The target was the biotin carboxyl carrier protein subunit of acetyl-CoA carboxylase from Bacillales.

Target sequence: MRIISSVSGTVNRLYVKEGQNVALNSIVAIIESMKMEIPIESNSVGKVIQLKVKIGEFVNEGDEIIELEK

Starting antibody Fv, numbered sequentially along each chain: VH: QVQLVQSGAEVKKPGASVKVSCKASGYDIEFDGVNWVRQATGQGLEWMGGMVPVADLEGYAQKFQGRVTMTTNTAISTAYMELSSLRSEDTAVYYCVRLRKVNNGGRLSSFLDPWGQGTLVTVSS VL: QSVLTQPPSASGTPGQRVTISCSGSSSNIGKNYVSWYQQLPGTAPKLLIYSNNKRPSGVPDRFSGSKSGTSASLAIGGLQSEDEADYYCAAAKISGTIYAVFGGGTRLTVL

Computed backbone of the complex, before any changes:
């Protein structure tokens, strides 16, 4: 299961680590876009297999940022 | 039901330290963390600091820098605030509180909910 | 000194509308949502308004909030005696850094 960025911007913060369980609709990341802080929510329940991005990295809309086991 | 339950009142002498505990239930303190706010008698609310363990995020008000230590034991869902070199003006009620984050129409919103019941710390000689 | 500025007191009579102002800066209210807290005597603060103008479950609709620029306002319509309390505005951030700042509080008296 893949969590994607809804906007282009810079990864401001990650609220999950690999191995952690996340709940549906929990905020897992903040993307800074045009000086706005855009929350990214999990679209499923699952365990984080991998963080695909780091804080400070630029991402495009649609880029995978977190992979969940399911 | 999210709840924060704090340790009992403390009486301390100037120069001592105090450590207040805060047990969380109904949410995972690893993800939302805990913040600390104090209130001297008849005074306003004063943010002391907070942390979010999963994000390696912590901050504290400059006034308390060097005297406050905030820690967590996530295995038992408990946060701690330790204030050292106590003075009489540190007499206050100390609250732990969750700093929530919500998605408000595509924007991040943060606010304090719920609050612990408070811990009175009295510093007197 | 509080970071956000509130009037130290406010008053009204039952049934009236009262507003409480909260003034900040571009670095707090200008960038972040505002929340409001009610503190009844001898109790912990309780969330009253979040995200500038939203009410949590259980808060009557006579409480409303707004934000404009670097200022916020709490309005209490249909004032009741049980509204006599201290009211605090706050702005908080949990991304890039973590902090919360409060107003100095407003003591509301119901006459």
């Amino acid at each position: 299961m893949r969590i994607i960025s809804s906007v282009s911007g810079t990864v401001n913060r990650l609220y999950v680590k690999e191995g952690q369980n996340v709940a549906l609709n929990s905020i897992v990341a903040i993307i800074e876009s045009m000086k706005m802080e855009i929350p990214i929510e999990s679209n499923s329940v699952g365990k984080v297999i991998q963080l695909k991005v780091k804080i400070g990295e630029f991402v495009n809309e649609g880029d995978e940022i977190i992979e969940l086991e399911k | 039901q999210v709840q924060l339950v704090q340790s009992g009142a403390e009486v301390k002498k100037p120069g001592a330290s105090v450590k207040v505990s805060c047990k969380a239930s109904g949410y995972d303190i690893e993800f939302d963390g805990v913040n600390w706010v104090r209130q001297a008698t008849g005074q306003g609310l004063e943010w002391m600091g907070g942390m979010v363990p999963v994000a390696d995020l912590e901050g504290y008000a400059q006034k308390f820098q060097g005297r406050v230590t905030m820690t967590t034991n996530t295995a038992i869902s408990t946060a701690y605030m330790e204030l050292s070199s106590l003075r009489s003006e540190d007499t206050a009620v100390y609250y732990c509180v969750r700093l929530r984050k919500v998605n408000n129409g595509g924007r991040l919103s943060s606010f304090l909910d719920p609050w612990g019941q408070g811990t009175l710390v009295t510093v007197s000689s | 000194q509080s970071v956000l500025t509130q009037p130290p007191s406010a008053s009204g009579t039952p049934g009236q509308r009262v507003t409480i102002s909260c003034s900040g800066s571009s670095s707090n209210i200008g960038k972040n949502y505002v929340s409001w807290y009610q503190q009844l005597p001898g109790t912990a603060p309780k969330l009253l308004i979040y995200s500038n103008n939203k009410r949590p479950s259980g808060v009557p609709d006579r409480f409303s909030g707004s934000k404009s620029g670097t200022s916020a306002s709490l309005a209490i319509g249909g004032l009741q005696s049980e509204d006599e309390a201290d009211y605090y505005c706050a702005a908080a951030k949990i991304s890039g850094t973590i902090y919360a700042v409060f107003g100095g509080g407003t003591r509301l008296t119901v006459l």

All structures and effects described here were predicted, and none came from measurement.

## Trial 1: VH 54

The substitution VH p.Val54Arg replaced a CDR-H2 valine that lay against target Tyr15, Val16 and Lys17. It was predicted to impair binding, and the starting design remained the current lead. The arginine packed against target Gln20 instead, perhaps because a long cationic side chain was poorly suited to lying beside target Lys17.

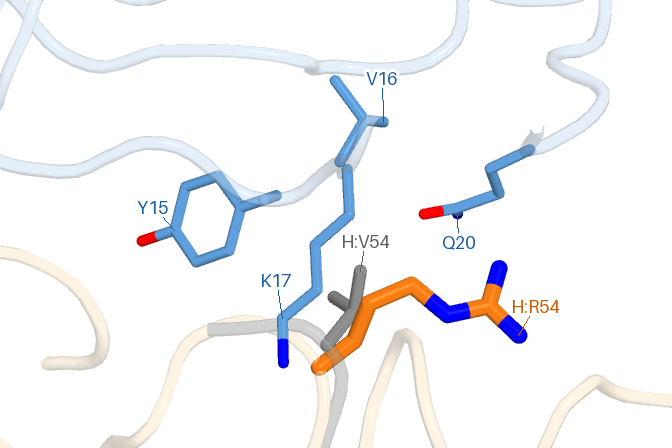
VH p.Val54Arg with target Tyr15, Val16, Lys17 and Gln20, showing the old side chain in gray, the new in orange and target residues in blue. Here and below, any dashes link polar atoms that lie close in one sampled model; the discussion ignores those that don't recur across predictions.

## Trial 2: VH 53 and 57, VL 94

VH p.Pro53Leu/p.Leu57Phe was combined with VL p.Ile94Phe. VH Pro53 and Leu57 had grazed target Lys17 and Arg13, respectively, and VL Ile94 had made a backbone hydrogen bond to target Tyr15. Predicted binding was essentially unchanged, and the set was dropped. VH Phe57 packed against target Arg13, VH Leu53 stayed marginal, and VL Phe94 kept the backbone bond. The larger side chains seemed tolerated, with no net benefit.

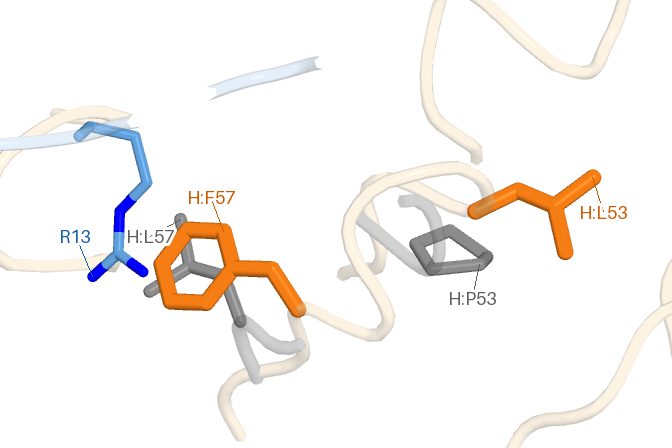
VH p.Pro53Leu/p.Leu57Phe with target Arg13.

## Trial 3: VL 97

VL p.Thr97His altered a CDR-L3 residue that had no stable contact with the target. The substitution was predicted to leave binding much as it was and was not kept. Histidine found no steady partner either, which probably explained the indifference.

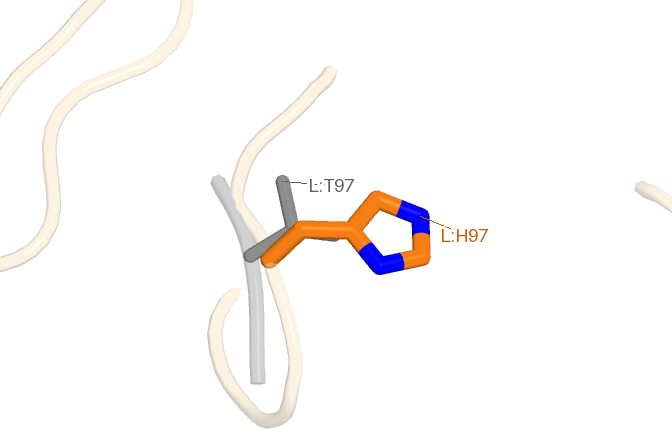
VL p.Thr97His, with no target residue close enough to be drawn.

## Trial 4: VH 54

VH p.Val54Leu again replaced the valine beside target Tyr15, Val16 and Lys17. This variant was predicted to improve binding and became the current lead. Leucine packed against target Lys17 and Gln20, plausibly reaching their aliphatic portions without arginine's charge. Elsewhere, VL Ser95 gained a backbone hydrogen bond to target Arg13 and VL Gly96 lost one to target Asn12. The same exchange had occurred in trials 1 and 3, so it hardly explained the gain.

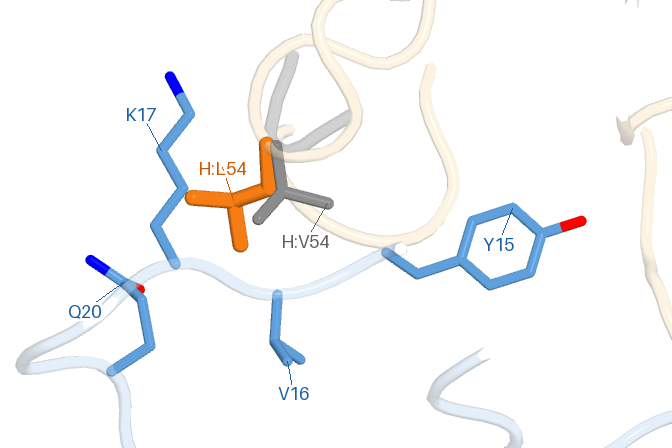
VH p.Val54Leu with target Tyr15, Val16, Lys17 and Gln20.

## Trial 5: VH 31, 54 and 106

VH p.Phe31Tyr/p.Leu54Phe/p.Gly106Ser spanned all the VH CDRs. Phe31 had rested on target Tyr15, Val16 and Ser26, Leu54 on target Lys17 and Gln20, and Gly106 had skimmed target Glu37, Ile38 and Pro39. The set was predicted to impair binding severely and was discarded. No reliable complex emerged, leaving no contacts to interpret. Each substitution added bulk, so crowding was one possibility.

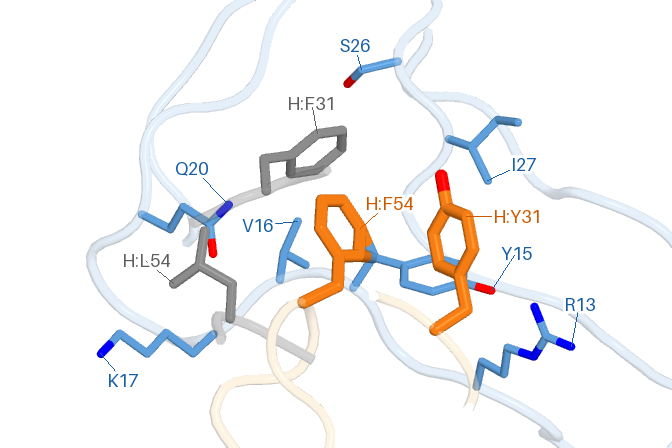
VH p.Phe31Tyr/p.Leu54Phe with target residues including Tyr15, Val16, Lys17, Gln20 and Ser26.

## Trial 6: VH 54, 107 and 108

In VH p.Leu54Tyr/p.Arg107Phe/p.Leu108Met, the leucine beside target Lys17 and Gln20 changed along with the CDR-H3 loop. VH Arg107 had contacted target Met36, while VH Leu108 had packed on target Ile30 and paired its backbone with that of target Glu37. A large impairment of binding was predicted, and the current lead stood. Again the binder could not be placed with confidence. An aromatic residue at VH 54 was common to both unplaced variants, but was never tested alone.

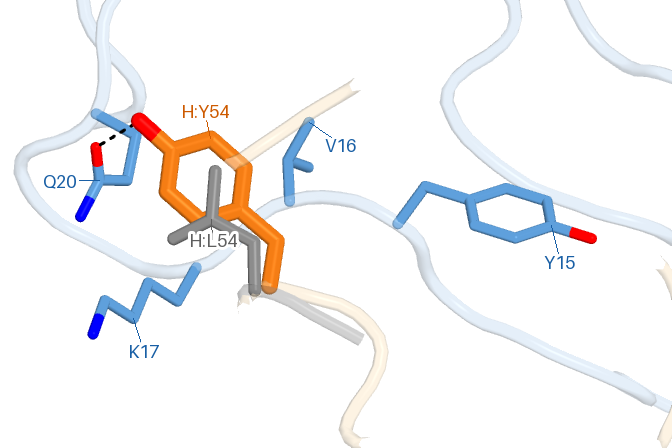
VH p.Leu54Tyr with target Tyr15, Val16, Lys17 and Gln20.

## Trial 7: VH 32 and 101, VL 96

VH p.Asp32Glu/p.Lys101Arg accompanied VL p.Gly96Ser. VH Asp32 had lacked a steady partner, VH Lys101 had lain against target Tyr15 and Ile27, and VL Gly96 had made a backbone hydrogen bond to target Arg13. Together they were predicted to improve binding, and all were carried forward. VH Glu32 remained unengaged, VH Arg101 kept only the tyrosine contact, and VL Ser96 preserved the backbone bond. VL Lys93 lost its salt bridge to target Glu37. These contacts did not account for the gain.

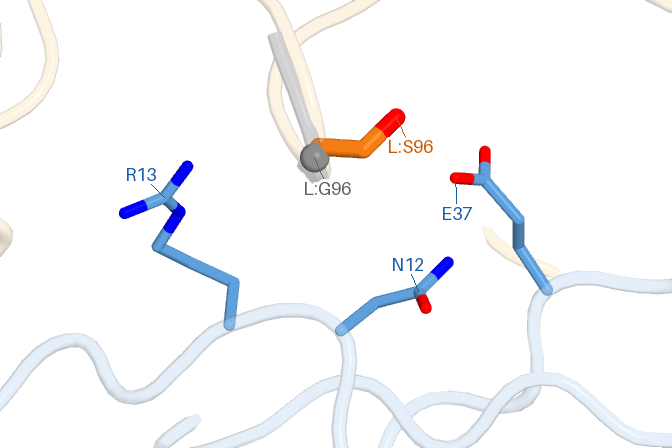
VL p.Gly96Ser with target Asn12, Arg13 and Glu37.

## Trial 8: VL 32

VL p.Asn32Tyr enlarged a CDR-L1 residue that had not held any target contact. No appreciable change in binding was predicted, so asparagine stayed. The tyrosine just reached target Glu37, apparently too lightly to matter.

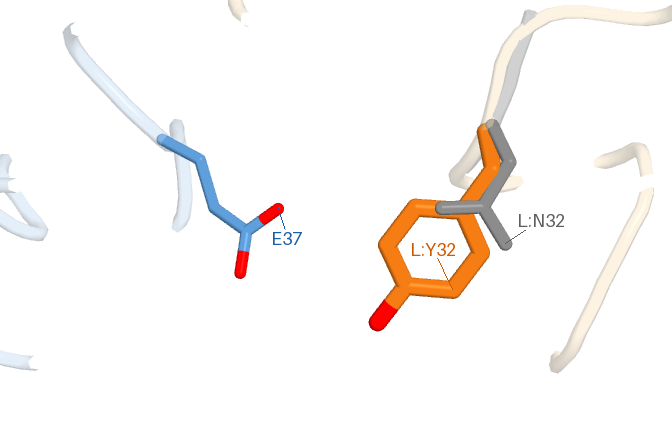
VL p.Asn32Tyr with target Glu37.

## Trial 9: VH 34, VL 31 and 97

VH p.Val34Ile was joined by VL p.Lys31Ser/p.Thr97Asp. None of the original residues had touched the target consistently. The combination was predicted to improve binding and became the current lead. VH Ile34 and VL Ser31 stayed out of contact, VL Asp97 brushed target Arg13, and the salt bridge between VL Lys93 and target Glu37 returned. An acid near the arginine might have helped, as might subtle changes in loop support, but no substitution could be credited individually.

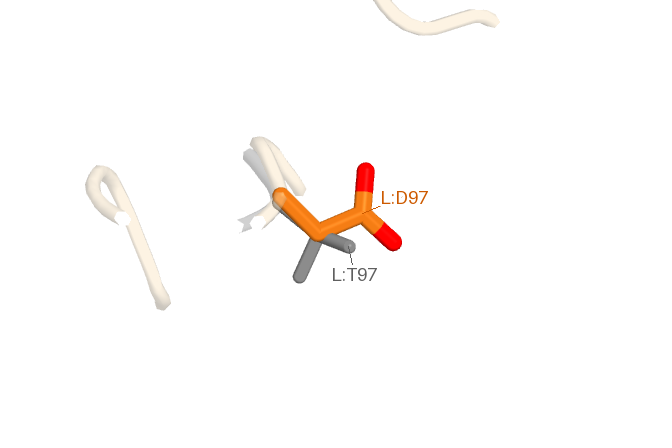
VL p.Thr97Asp, with no target residue close enough to be drawn.

## Trial 10: VH 31 and 106, VL 96

VH p.Phe31Trp/p.Gly106Ser was paired with VL p.Ser96Ala. VH Phe31 had packed on target Tyr15, Val16 and Ser26, and VH Gly106 had grazed target Glu37 through Pro39. VL Ser96 had touched target Asn12 and bonded through its backbone to target Arg13. The variant was predicted to impair binding greatly and was set aside. It yielded no dependable binding geometry. As in trial 5, VH 31 had grown and VH 106 had lost its glycine, suggesting that one or both had little room to spare.

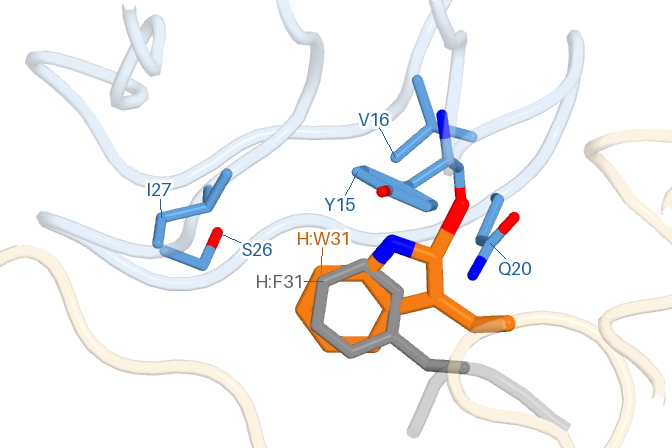
VH p.Phe31Trp with target Tyr15, Val16, Gln20, Ser26 and Ile27.

## Trial 11: VH 55 and 57, VL 95

VH p.Ala55Ile/p.Leu57Tyr came with VL p.Ser95His. VH Ala55 had packed on target Arg13 and Tyr15, with a backbone hydrogen bond to the arginine, which VH Leu57 also touched. VL Ser95 had combined a backbone bond to target Arg13, packing on target Ile30 and a hydrogen bond to target Glu37. The predicted impairment of binding was large, and the set was rejected.

VH Ile55 retained only target Tyr15, and VL His95 merely skimmed target Asn12, Glu32 and Glu37. VH Phe31 lost packing, and VL Lys93 its salt bridge. New interactions with target Arg13, from VH Tyr57 and VL Asp97, did not compensate. Bulk replacing small, closely fitted residues had probably displaced the binder.

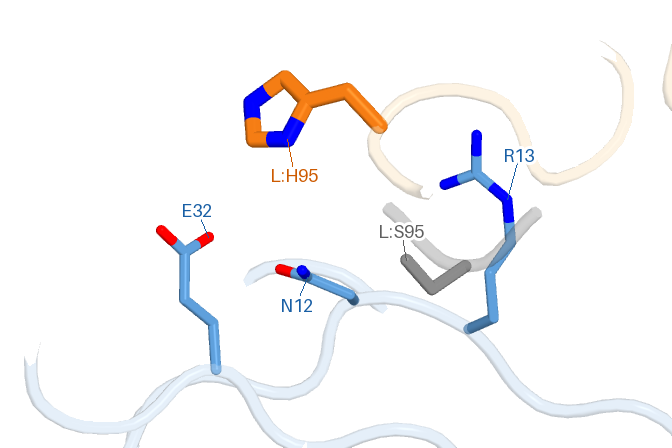
VL p.Ser95His with target Asn12, Arg13 and Glu32, the old binder superimposed on the new pose.

## Trial 12: VL 95

VL p.Ser95Asp changed only the serine that linked target Arg13, Ile30 and Glu37. On its own it was predicted to impair binding sharply, and serine was retained. Aspartate kept the backbone bond and the packing, but put a negative charge beside target Glu37 where a hydrogen bond had been. VH Leu57 also lost contact with target Arg13. Exchanging a hydroxyl donor for a repelling carboxylate was the likely cause.

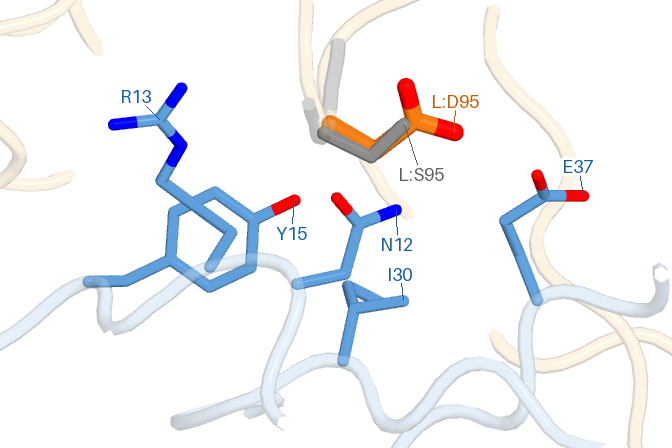
VL p.Ser95Asp with target Asn12, Arg13, Tyr15, Ile30 and Glu37.

## Trial 13: VH 101 and 108, VL 94

VH p.Arg101Ala/p.Leu108Ile was tested with VL p.Ile94Phe. Target Tyr15 had received packing from VH Arg101 and a backbone bond from VL Ile94, while VH Leu108 had engaged target Ile30 and the Glu37 backbone. These substitutions were predicted to impair binding markedly and were not adopted.

VH Ala101 only grazed target Ile27. VH Ile108 packed on target Ile30 and Pro39 without the backbone pairing, and VL Phe94 traded its bond for packing on target Tyr15. VH Ala55 lost its bond to target Arg13 too. Since VL Phe94 had been tolerated in trial 2, the shortened VH 101 or β-branched VH 108 seemed more suspect.

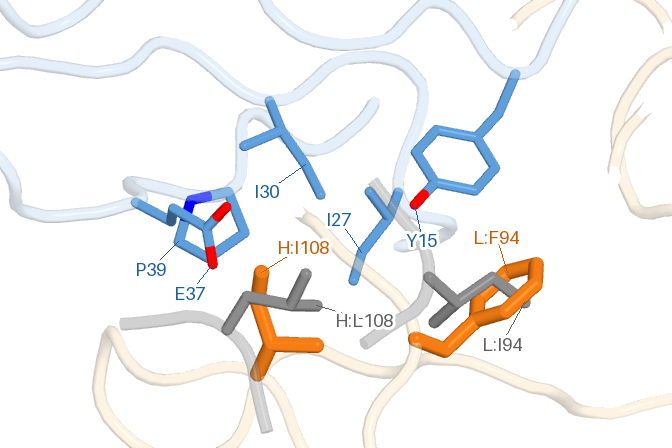
VH p.Leu108Ile and VL p.Ile94Phe with target Tyr15, Ile27, Ile30, Glu37 and Pro39.

## Trial 14: VH 31, 102 and 107

VH p.Phe31Leu/p.Val102Met/p.Arg107Asn replaced the ring on target Tyr15, Val16 and Ser26, a valine grazing target Ile27, and the arginine against target Met36. Binding was predicted to be heavily impaired, leaving the current lead in place. VH Leu31 and Asn107 made only glancing contacts, and VH Met102 remained marginal. The smaller side chains at VH 31 and 107 probably failed to cover the same surface.

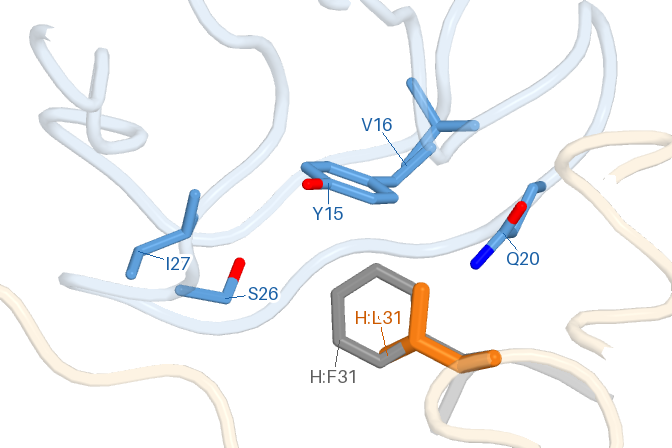
VH p.Phe31Leu with target Tyr15, Val16, Gln20, Ser26 and Ile27.

## Trial 15: VL 94

VL p.Ile94Gly removed the side chain of a residue that had bonded to target Tyr15 through its backbone. This was predicted to impair binding substantially and was not kept. The bond survived, but VH Ala55 lost its backbone bond to target Arg13 and VL Lys93 its salt bridge to target Glu37. Since phenylalanine had been tolerated in trial 2, a bulky side chain might have been needed to brace the loop.

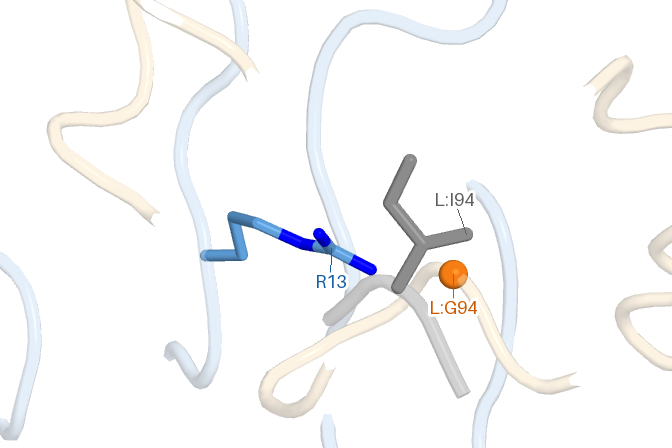
VL p.Ile94Gly with target Arg13.

## Trial 16: VL 94, 95 and 96

VL p.Ile94Lys/p.Ser95Asp/p.Ser96Tyr rewrote the CDR-L3 segment that had hydrogen-bonded to target Arg13, Tyr15 and Glu37 and packed on target Asn12 and Ile30. A severe impairment of binding was predicted, and the variant was discarded. VL Lys94 bonded to the backbone of target Lys35, while VL Asp95 and Tyr96 had no steady partners. VH Ala55 left target Arg13, although VL Asp97 formed a salt bridge with it. The loop appeared to have slipped from its site, and VL Asp95 alone had already been costly in the predictions.

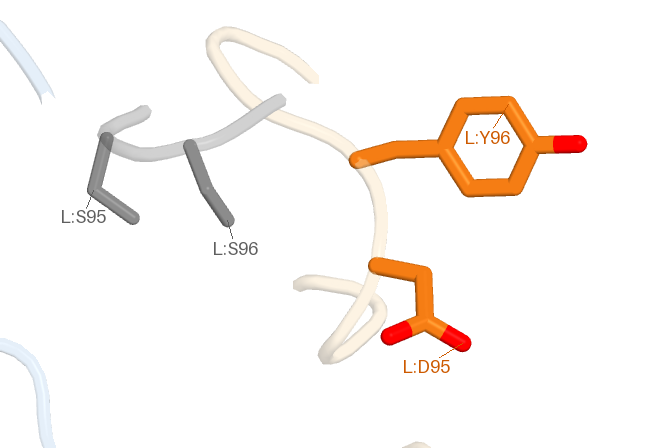
VL p.Ser95Asp/p.Ser96Tyr, with the old binder superimposed on the new pose and no target residue close enough to be drawn.

## The final design

The best design came from trial 9 and carried VH p.Asp32Glu/p.Val34Ile/p.Val54Leu/p.Lys101Arg and VL p.Lys31Ser/p.Gly96Ser/p.Thr97Asp. It was predicted to improve binding greatly over the start, with a confidently modelled interface.

Final sequence: VH: QVQLVQSGAEVKKPGASVKVSCKASGYDIEFEGINWVRQATGQGLEWMGGMVPLADLEGYAQKFQGRVTMTTNTAISTAYMELSSLRSEDTAVYYCVRLRRVNNGGRLSSFLDPWGQGTLVTVSS VL: QSVLTQPPSASGTPGQRVTISCSGSSSNIGSNYVSWYQQLPGTAPKLLIYSNNKRPSGVPDRFSGSKSGTSASLAIGGLQSEDEADYYCAAAKISSDIYAVFGGGTRLTVL

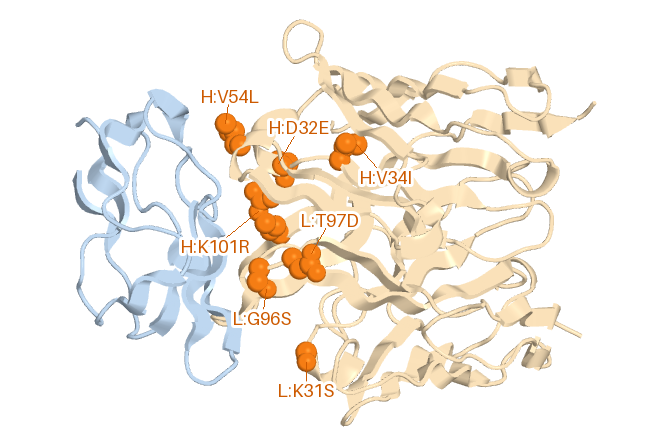
The final complex, with the target in pale blue, the binder in pale orange and side chains that differ from the start as orange spheres.

The predictions favored a binder that held target Arg13 and Tyr15 through backbone hydrogen bonds from VH Ala55 and VL Ile94, Ser95 and Ser96. Around target Tyr15, they favored keeping phenylalanine at VH 31 and a long basic side chain at VH 101. Target Glu37 was met by the VH Leu108 backbone, the VL Ser95 hydroxyl and the VL Lys93 charge. VH Arg107 covered target Met36, VH Asn103 engaged target Pro39 and Glu41, and VH Asp56 paired with target Lys17.

Single substitutions gave the clearest preferences: a medium aliphatic side chain at VH 54, beside target Gln20, a small neutral donor at VL 95, and some bulk at VL 94. The predictions disfavored arginine, aspartate and glycine at those positions, respectively. Less certainly, because the substitutions came in groups, they argued against aromatics at VH 54, enlarging VH Ala55 or Gly106, and replacing VH Phe31, Arg107 or Leu108.